# Antibody variants against a Sphingomonas regulator of ribonuclease activity B domain-containing protein

The antibody Fv covered a mostly helical surface of its target, a regulator of ribonuclease activity B domain-containing protein from Sphingomonas. VH lay mainly against the acidic N-terminal helix, and VL against a later helix and its surroundings. All structures and binding outcomes were computed predictions, and none was measured.

Target sequence: MTDEQLAEHFAEDDTLLEHLAGDGDRHEIPRDVDVGFVGDPEKLEALADALEAQGWDADEVYEGDDGEHVLEVVREQAITRELIHALTAGMLQIAEKYGVTYDGWGCHLEAGTDH

Starting design: VH: EVQLQQSGPELVQPGASVKISCKTSGYTSNNFYIHWVKQSHGKSLEWIGGILSSTGSASYKQSFKDKATLTVDKSSSTAYMELNSLTSEDSAVYYCATVTGRYWGQGTLVTVSA VL: DILLTQSPAILSVSPGERVSFSCRASQSVDFLLHWFQQRINGSPRLLIEYTDDLASGIPSRFSGSGSGTDFTLTINSVESEDIADYYCQQLGLPPLTFGSGTKLEIK

Folding the sequences together gives this model.
Amino acid sequence: MTDEQLAEHFAEDDTLLEHLAGDGDRHEIPRDVDVGFVGDPEKLEALADALEAQGWDADEVYEGDDGEHVLEVVREQAITRELIHALTAGMLQIAEKYGVTYDGWGCHLEAGTDH
Amino acid sequence: EVQLQQSGPELVQPGASVKISCKTSGYTSNNFYIHWVKQSHGKSLEWIGGILSSTGSASYKQSFKDKATLTVDKSSSTAYMELNSLTSEDSAVYYCATVTGRYWGQGTLVTVSA
Amino acid sequence: DILLTQSPAILSVSPGERVSFSCRASQSVDFLLHWFQQRINGSPRLLIEYTDDLASGIPSRFSGSGSGTDFTLTINSVESEDIADYYCQQLGLPPLTFGSGTKLEIK
């Protein structure tokens, strides 16, 4: 992963965060954040074990509609810009370490009760 | 190969401002993320903030939010840090670095005279 | 902010000895920890990224290990060119923070 590639991922994160803010999201409020990976099922299972050791809740690896195997993990956190950049950098690195592909993050909109 | 070239040393009076440049070269695109780091004499490194060239969006350590302003000029591939309201506590070497930490500028010495 | 405590502050060893540097985080940073070398009057130089990945151009006598809160940098056989300050840096929880540093001296 080059510095330029990581900066491109950060720009994509910023775009998503801007869209959520425009819809009324309060980024500082923790919510479940989902992260996806695709690749070989045995490598995805090894990655799931590593991420569970870090406090992520991993779903069972499943085969998607296109025949690709998928791992989804969830952990509660805020989605401030700096936290999401840290998540993206870390998930790109661990995906490379396990020989799988990082497939992005997502979450539900969290507008808070004061809104 | 990526290289970071910083502007030269600054000797300034208290209350003044200084603007340090960090020119990047060796990138194939204009997408870069530059961190800025302070090192006071004989002390550890302290992260100031970082800036993404594509959006111009900056992040700051809270203690530097009112001290530093980060900007970028994509056309010249140069990042800037402006330090305002300088005091003797701001005397340090300031580094720019790439987001991975693989490339660092040579450092810019800022000396705030009494 | 995550506090990174490096110990000891000074290591004094003979050439050829194995040396280990400790970095302890005030809370888990997962595997998101880098090690840097800084020679006198030099810029920081990346040695180890993400706990245990040797950076390009770094001699194989350097290695990293650890996870969560406890991390170690090891030089298997110290050489005179390794005289420097060594810093850990965490990337797991903003803001980015650096350790207090350990100075390596050669007897």

Numbering is sequential along each chain. Binder residues are labelled VH or VL, and all others belong to the target.

## 1. VH Y27N

The calculation was indifferent to VH Y27N, so the starting design remained the running best. Asparagine only grazed target Glu4, where the tyrosine had rested, and two neighboring backbone hydrogen bonds to Glu4 disappeared. New packing of VH Phe32 against Asp3 may have compensated.

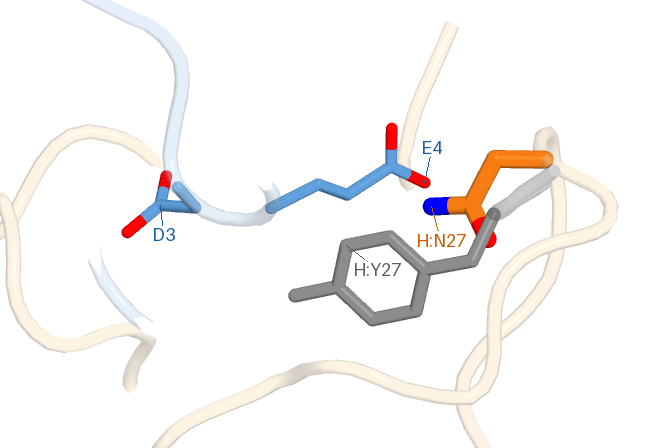
VH Y27N is shown near target Asp3 and Glu4, with the old side chain gray, the new one orange and target residues blue. Each close-up shows one of several predicted models, with close polar atoms joined by dashes; only those that persist from model to model count as bonds in the text.

## 2. VH S29T + VH T55I + VL D30Y

VH S29T + VH T55I + VL D30Y was disfavored by the calculation. VH Thr29 preserved the hydrogen bonds to Glu4, and VH Ile55 leaned against Asp14. Neutral VL Tyr30, however, could not keep the salt bridge to Arg75, a plausible source of the loss.

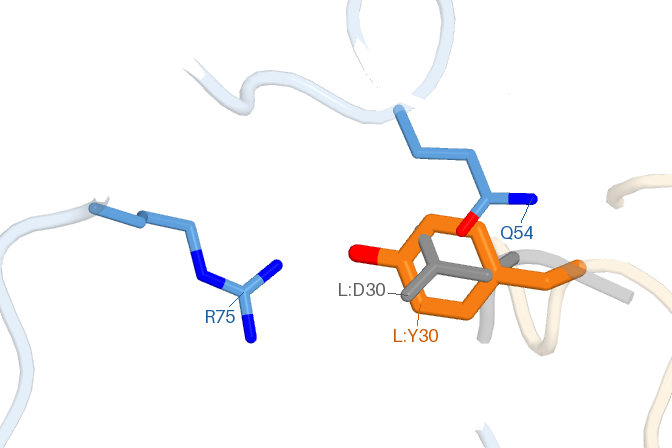
VL D30Y is shown with target Gln54 and Arg75.

## 3. VH T100I

The calculation disfavored VH T100I. Threonine had hydrogen-bonded to target Asp3 through both backbone and side chain. Isoleucine, lacking a hydroxyl, merely brushed Asp3 and Leu6. A new salt bridge from VH Arg102 to Asp3 apparently did not make up the difference.

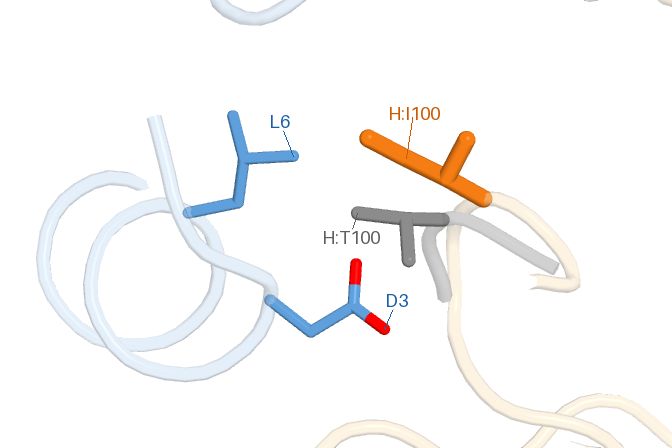
VH T100I is shown with target Asp3 and Leu6.

## 4. VH S29N + VH S57L + VL D30E

VH S29N + VH S57L + VL D30E was favored and became the running best. VH Leu57 added packing against Asp14 while retaining the backbone hydrogen bond to Arg81, and VL Glu30 preserved the Arg75 salt bridge. Around VH Asn29, Glu4 traded side-chain hydrogen bonds for backbone ones. No single change could be credited.

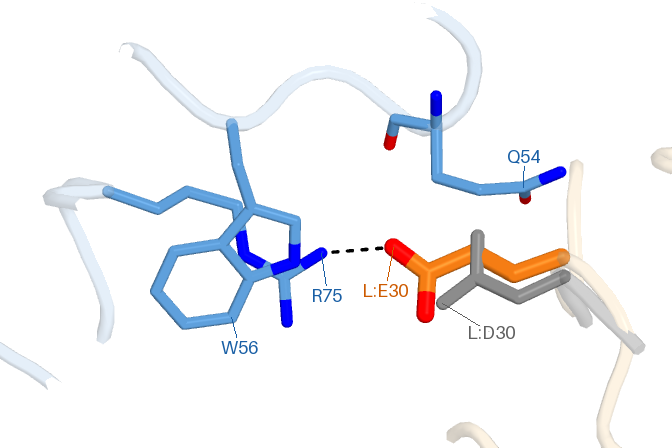
VL D30E is shown with target Gln54, Trp56 and Arg75.

## 5. VH L52Y + VH L57D + VL P95R

The calculation strongly disfavored VH L52Y + VH L57D + VL P95R. The mutant could not be placed reliably on the target, so its contacts were unknown. Tyrosine may have crowded the nonpolar patch of Ala7, Phe10 and Ala11 that VH Leu52 had covered, and VH Asp57 may have repelled Asp14.

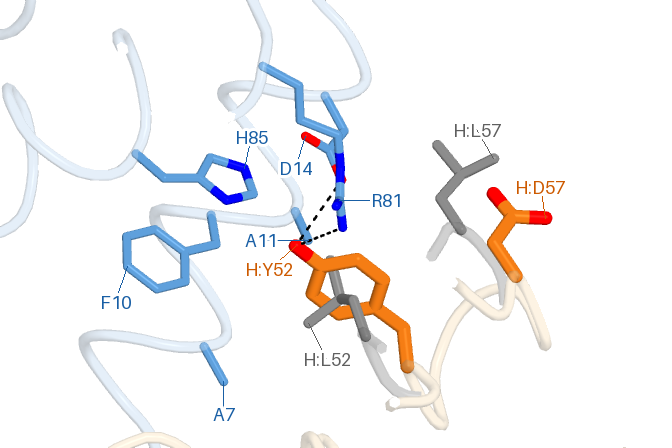
VH L52Y + VH L57D is shown with target Ala7, Phe10, Ala11, Asp14 and Arg81.

## 6. VL E30S

On its own, VL E30S was disfavored. Serine gained a hydrogen bond to target Gln54 but surrendered the Arg75 salt bridge, suggesting that the charge pair was worth more than a neutral polar contact.

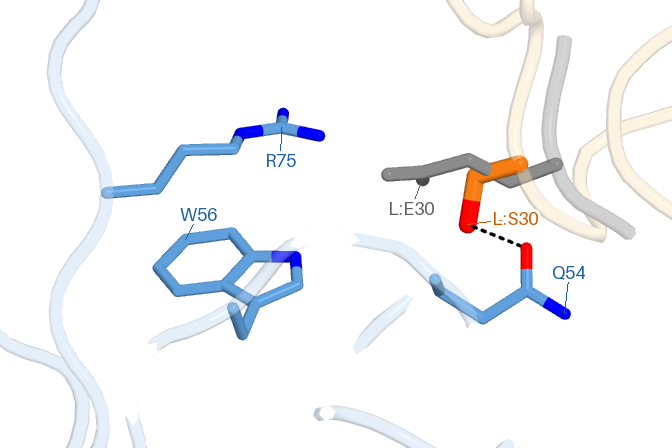
VL E30S is shown with target Gln54, Trp56 and Arg75.

## 7. VH L57Y + VH S59T + VH R102K

VH L57Y + VH S59T + VH R102K came out disfavored. VH Tyr57 reached Glu18 with a hydrogen bond, and VH Lys102 still held the Met1 backbone. Yet VH positions 57 and 59 both lost their hydrogen bonds to Arg81, which may have outweighed the gain.

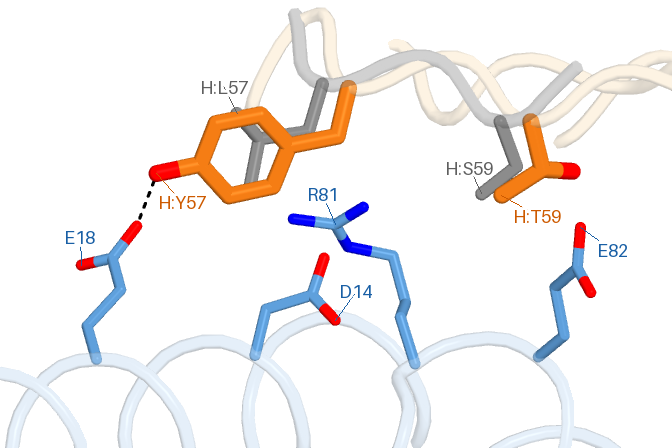
VH L57Y + VH S59T is shown with target Asp14, Glu18, Arg81 and Glu82.

## 8. VH T98R + VH V99F + VL E30Q

VH T98R + VH V99F + VL E30Q was heavily disfavored by the calculation. VH Arg98 lost threonine's hydrogen bond to Asp3, VH Phe99 no longer met Phe10, and VL Gln30 touched Arg75 without a salt bridge. Three backbone hydrogen bonds to Glu4 also vanished, suggesting that the bulkier CDR-H3 disturbed the neighboring loop's fit.

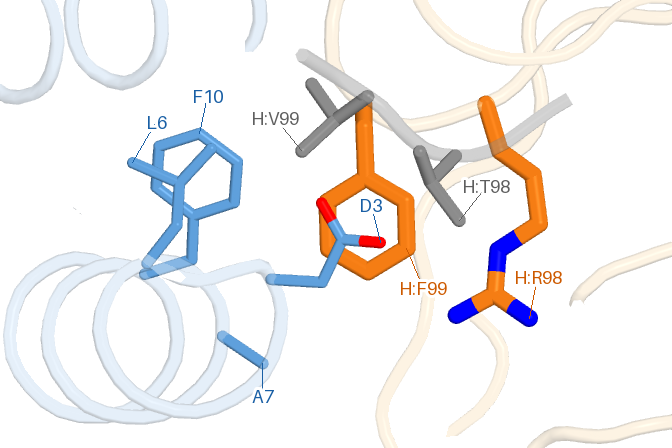
VH T98R + VH V99F is shown with target Asp3, Leu6, Ala7 and Phe10.

## 9. VH T28N + VH A58W + VL L91Y

Neither favored nor disfavored, VH T28N + VH A58W + VL L91Y was not carried forward. VH Asn28 kept the backbone hydrogen bond to Glu4, and VH Trp58 only skimmed Arg81, as alanine had. VL Tyr91 settled against Ala86, but the combination brought no net benefit.

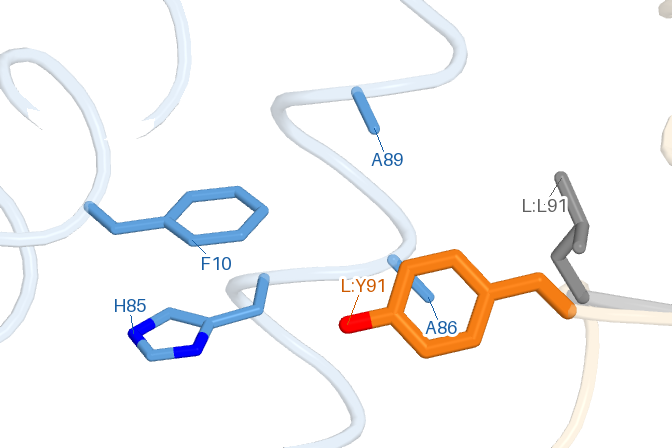
VL L91Y is shown with target Phe10, His85, Ala86 and Ala89.

## 10. VH G56D + VL A55V + VL L91T

The calculation favored VH G56D + VL A55V + VL L91T, making it the running best. The changed residues' contacts did not explain why: the first two had no stable contact with the target, and the third still only grazed Ala86. The benefit may have been indirect, since hydrogen bonds shifted elsewhere, with new ones from VH Thr55 to Asp14 and from the VH Val99 backbone to Asp3.

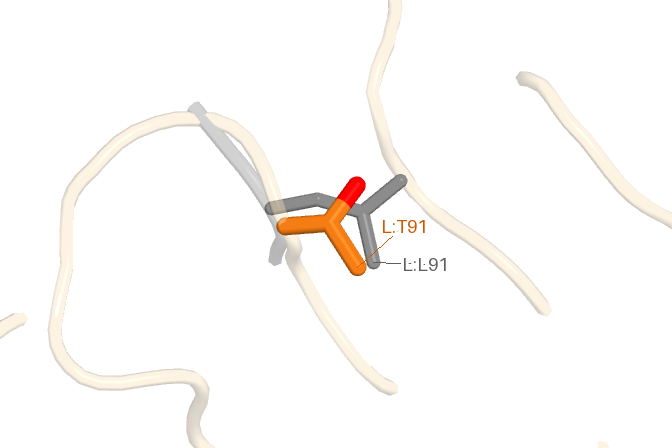
VL L91T is shown, with no target residue near enough to draw.

## 11. VH A58K + VL F31Y + VL Y50N

VH A58K + VL F31Y + VL Y50N was disfavored. VH Lys58 gained a backbone hydrogen bond to Arg81, but VL Tyr31 lost phenylalanine's close fit against Gln54, Gly90 and Ile94. Although VL Asn50 still met Gln93, VL Asp53 no longer hydrogen-bonded to it. A looser VL interface was the likely cost.

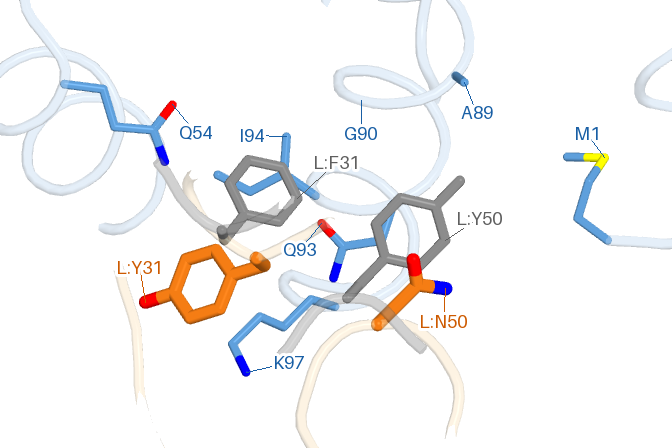
VL F31Y + VL Y50N is shown with target Gln54, Gly90, Gln93, Ile94 and Lys97.

## 12. VH Y27E + VH N29R + VL F31Y

VH Y27E + VH N29R + VL F31Y came out level with the running best and was not kept. Here VL Tyr31 retained the ring's packing and hydrogen-bonded to the Gly90 backbone, so its earlier poor fit probably depended on the accompanying changes. Meanwhile, VH positions 27 to 29 largely let go of Glu4, possibly offsetting a gain.

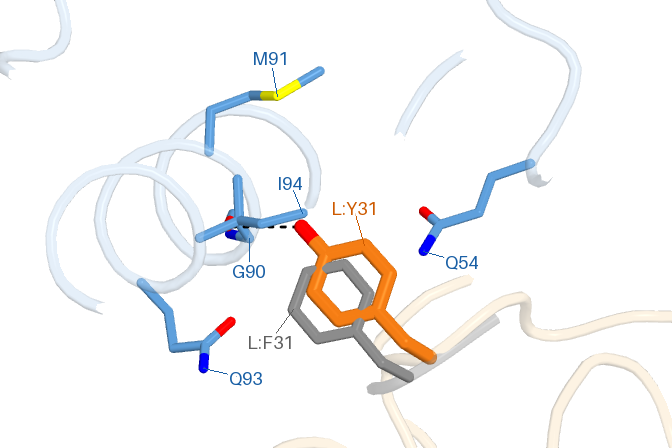
VL F31Y is shown with target Gln54, Gly90 and Ile94.

## 13. VH T100V + VH R102K + VL P94F

The calculation disfavored VH T100V + VH R102K + VL P94F. VH Val100, shaped like threonine but without its hydroxyl, lost hold of Asp3, echoing the isoleucine mutant. VH Lys102 also lost the hydrogen bond to Met1, and VL Phe94 the packing against Leu83, so the cost may have been shared.

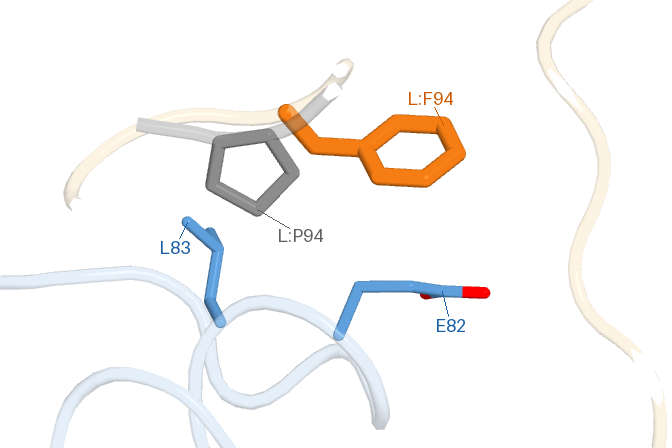
VL P94F is shown with target Glu82 and Leu83.

## 14. VL L32Y

VL L32Y was favored by the calculation and became the running best. Leucine had scarcely reached target Ala86 and Gly90, whereas tyrosine lay against both and hydrogen-bonded to the Ala86 backbone. These small helix residues probably left room for a ring and exposed the backbone to its hydroxyl.

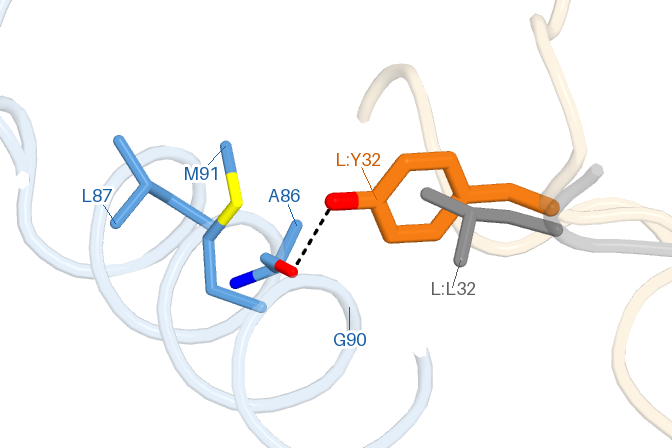
VL L32Y is shown with target Ala86, Leu87, Gly90 and Met91.

## 15. VH R102Y

VH R102Y made no appreciable difference, and the running best stood. Tyrosine gave up arginine's hydrogen bond to the target Met1 backbone and only brushed Met1 and Asp3, suggesting that this bond contributed little.

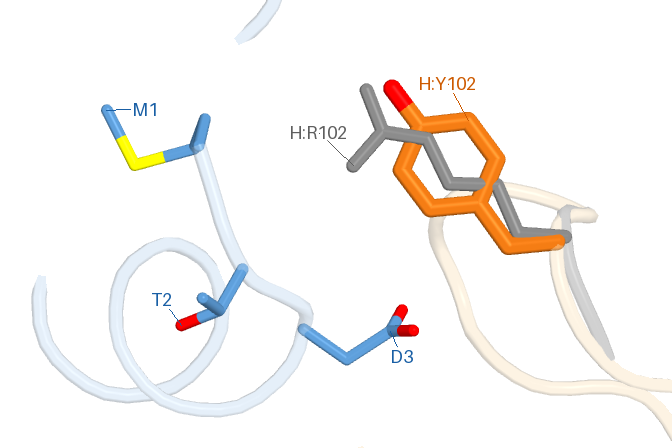
VH R102Y is shown with target Met1, Thr2 and Asp3.

## The final design and what the target wants

The overall best was mutant 14, carrying VH S29N + VH G56D + VH S57L + VL D30E + VL L32Y + VL A55V + VL L91T. The calculation strongly favored it over the start and modelled its interface with confidence.

Final design: VH: EVQLQQSGPELVQPGASVKISCKTSGYTNNNFYIHWVKQSHGKSLEWIGGILSSTDLASYKQSFKDKATLTVDKSSSTAYMELNSLTSEDSAVYYCATVTGRYWGQGTLVTVSA VL: DILLTQSPAILSVSPGERVSFSCRASQSVEFYLHWFQQRINGSPRLLIEYTDDLVSGIPSRFSGSGSGTDFTLTINSVESEDIADYYCQQTGLPPLTFGSGTKLEIK

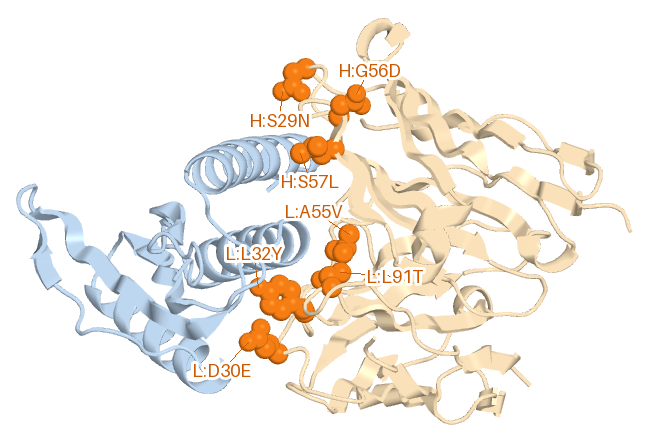
The final complex is shown with the target pale blue, the binder pale orange and the side chains that differ from the start as orange spheres.

On VH, the predictions favored small hydroxyl-bearing residues around target Asp3, most clearly VH Thr100, with VH Thr98 alongside. The best design covered Phe10 with VH Tyr33, VH Leu52 and VH Val99, and held Arg81 through VH Leu57 and VH Ser59. On VL, the predictions favored an acid at position 30 facing Arg75 and a tyrosine at position 32 over Ala86 and Gly90, beside the ring of VL Phe31.

VH positions 27 and 102 each tolerated a substitution. The predictions argued against a nonpolar residue at VH 100 or an uncharged one at VL 30. Less certainly, because those changes came in combinations, they also disfavored extra bulk at VH 52, 98 and 99.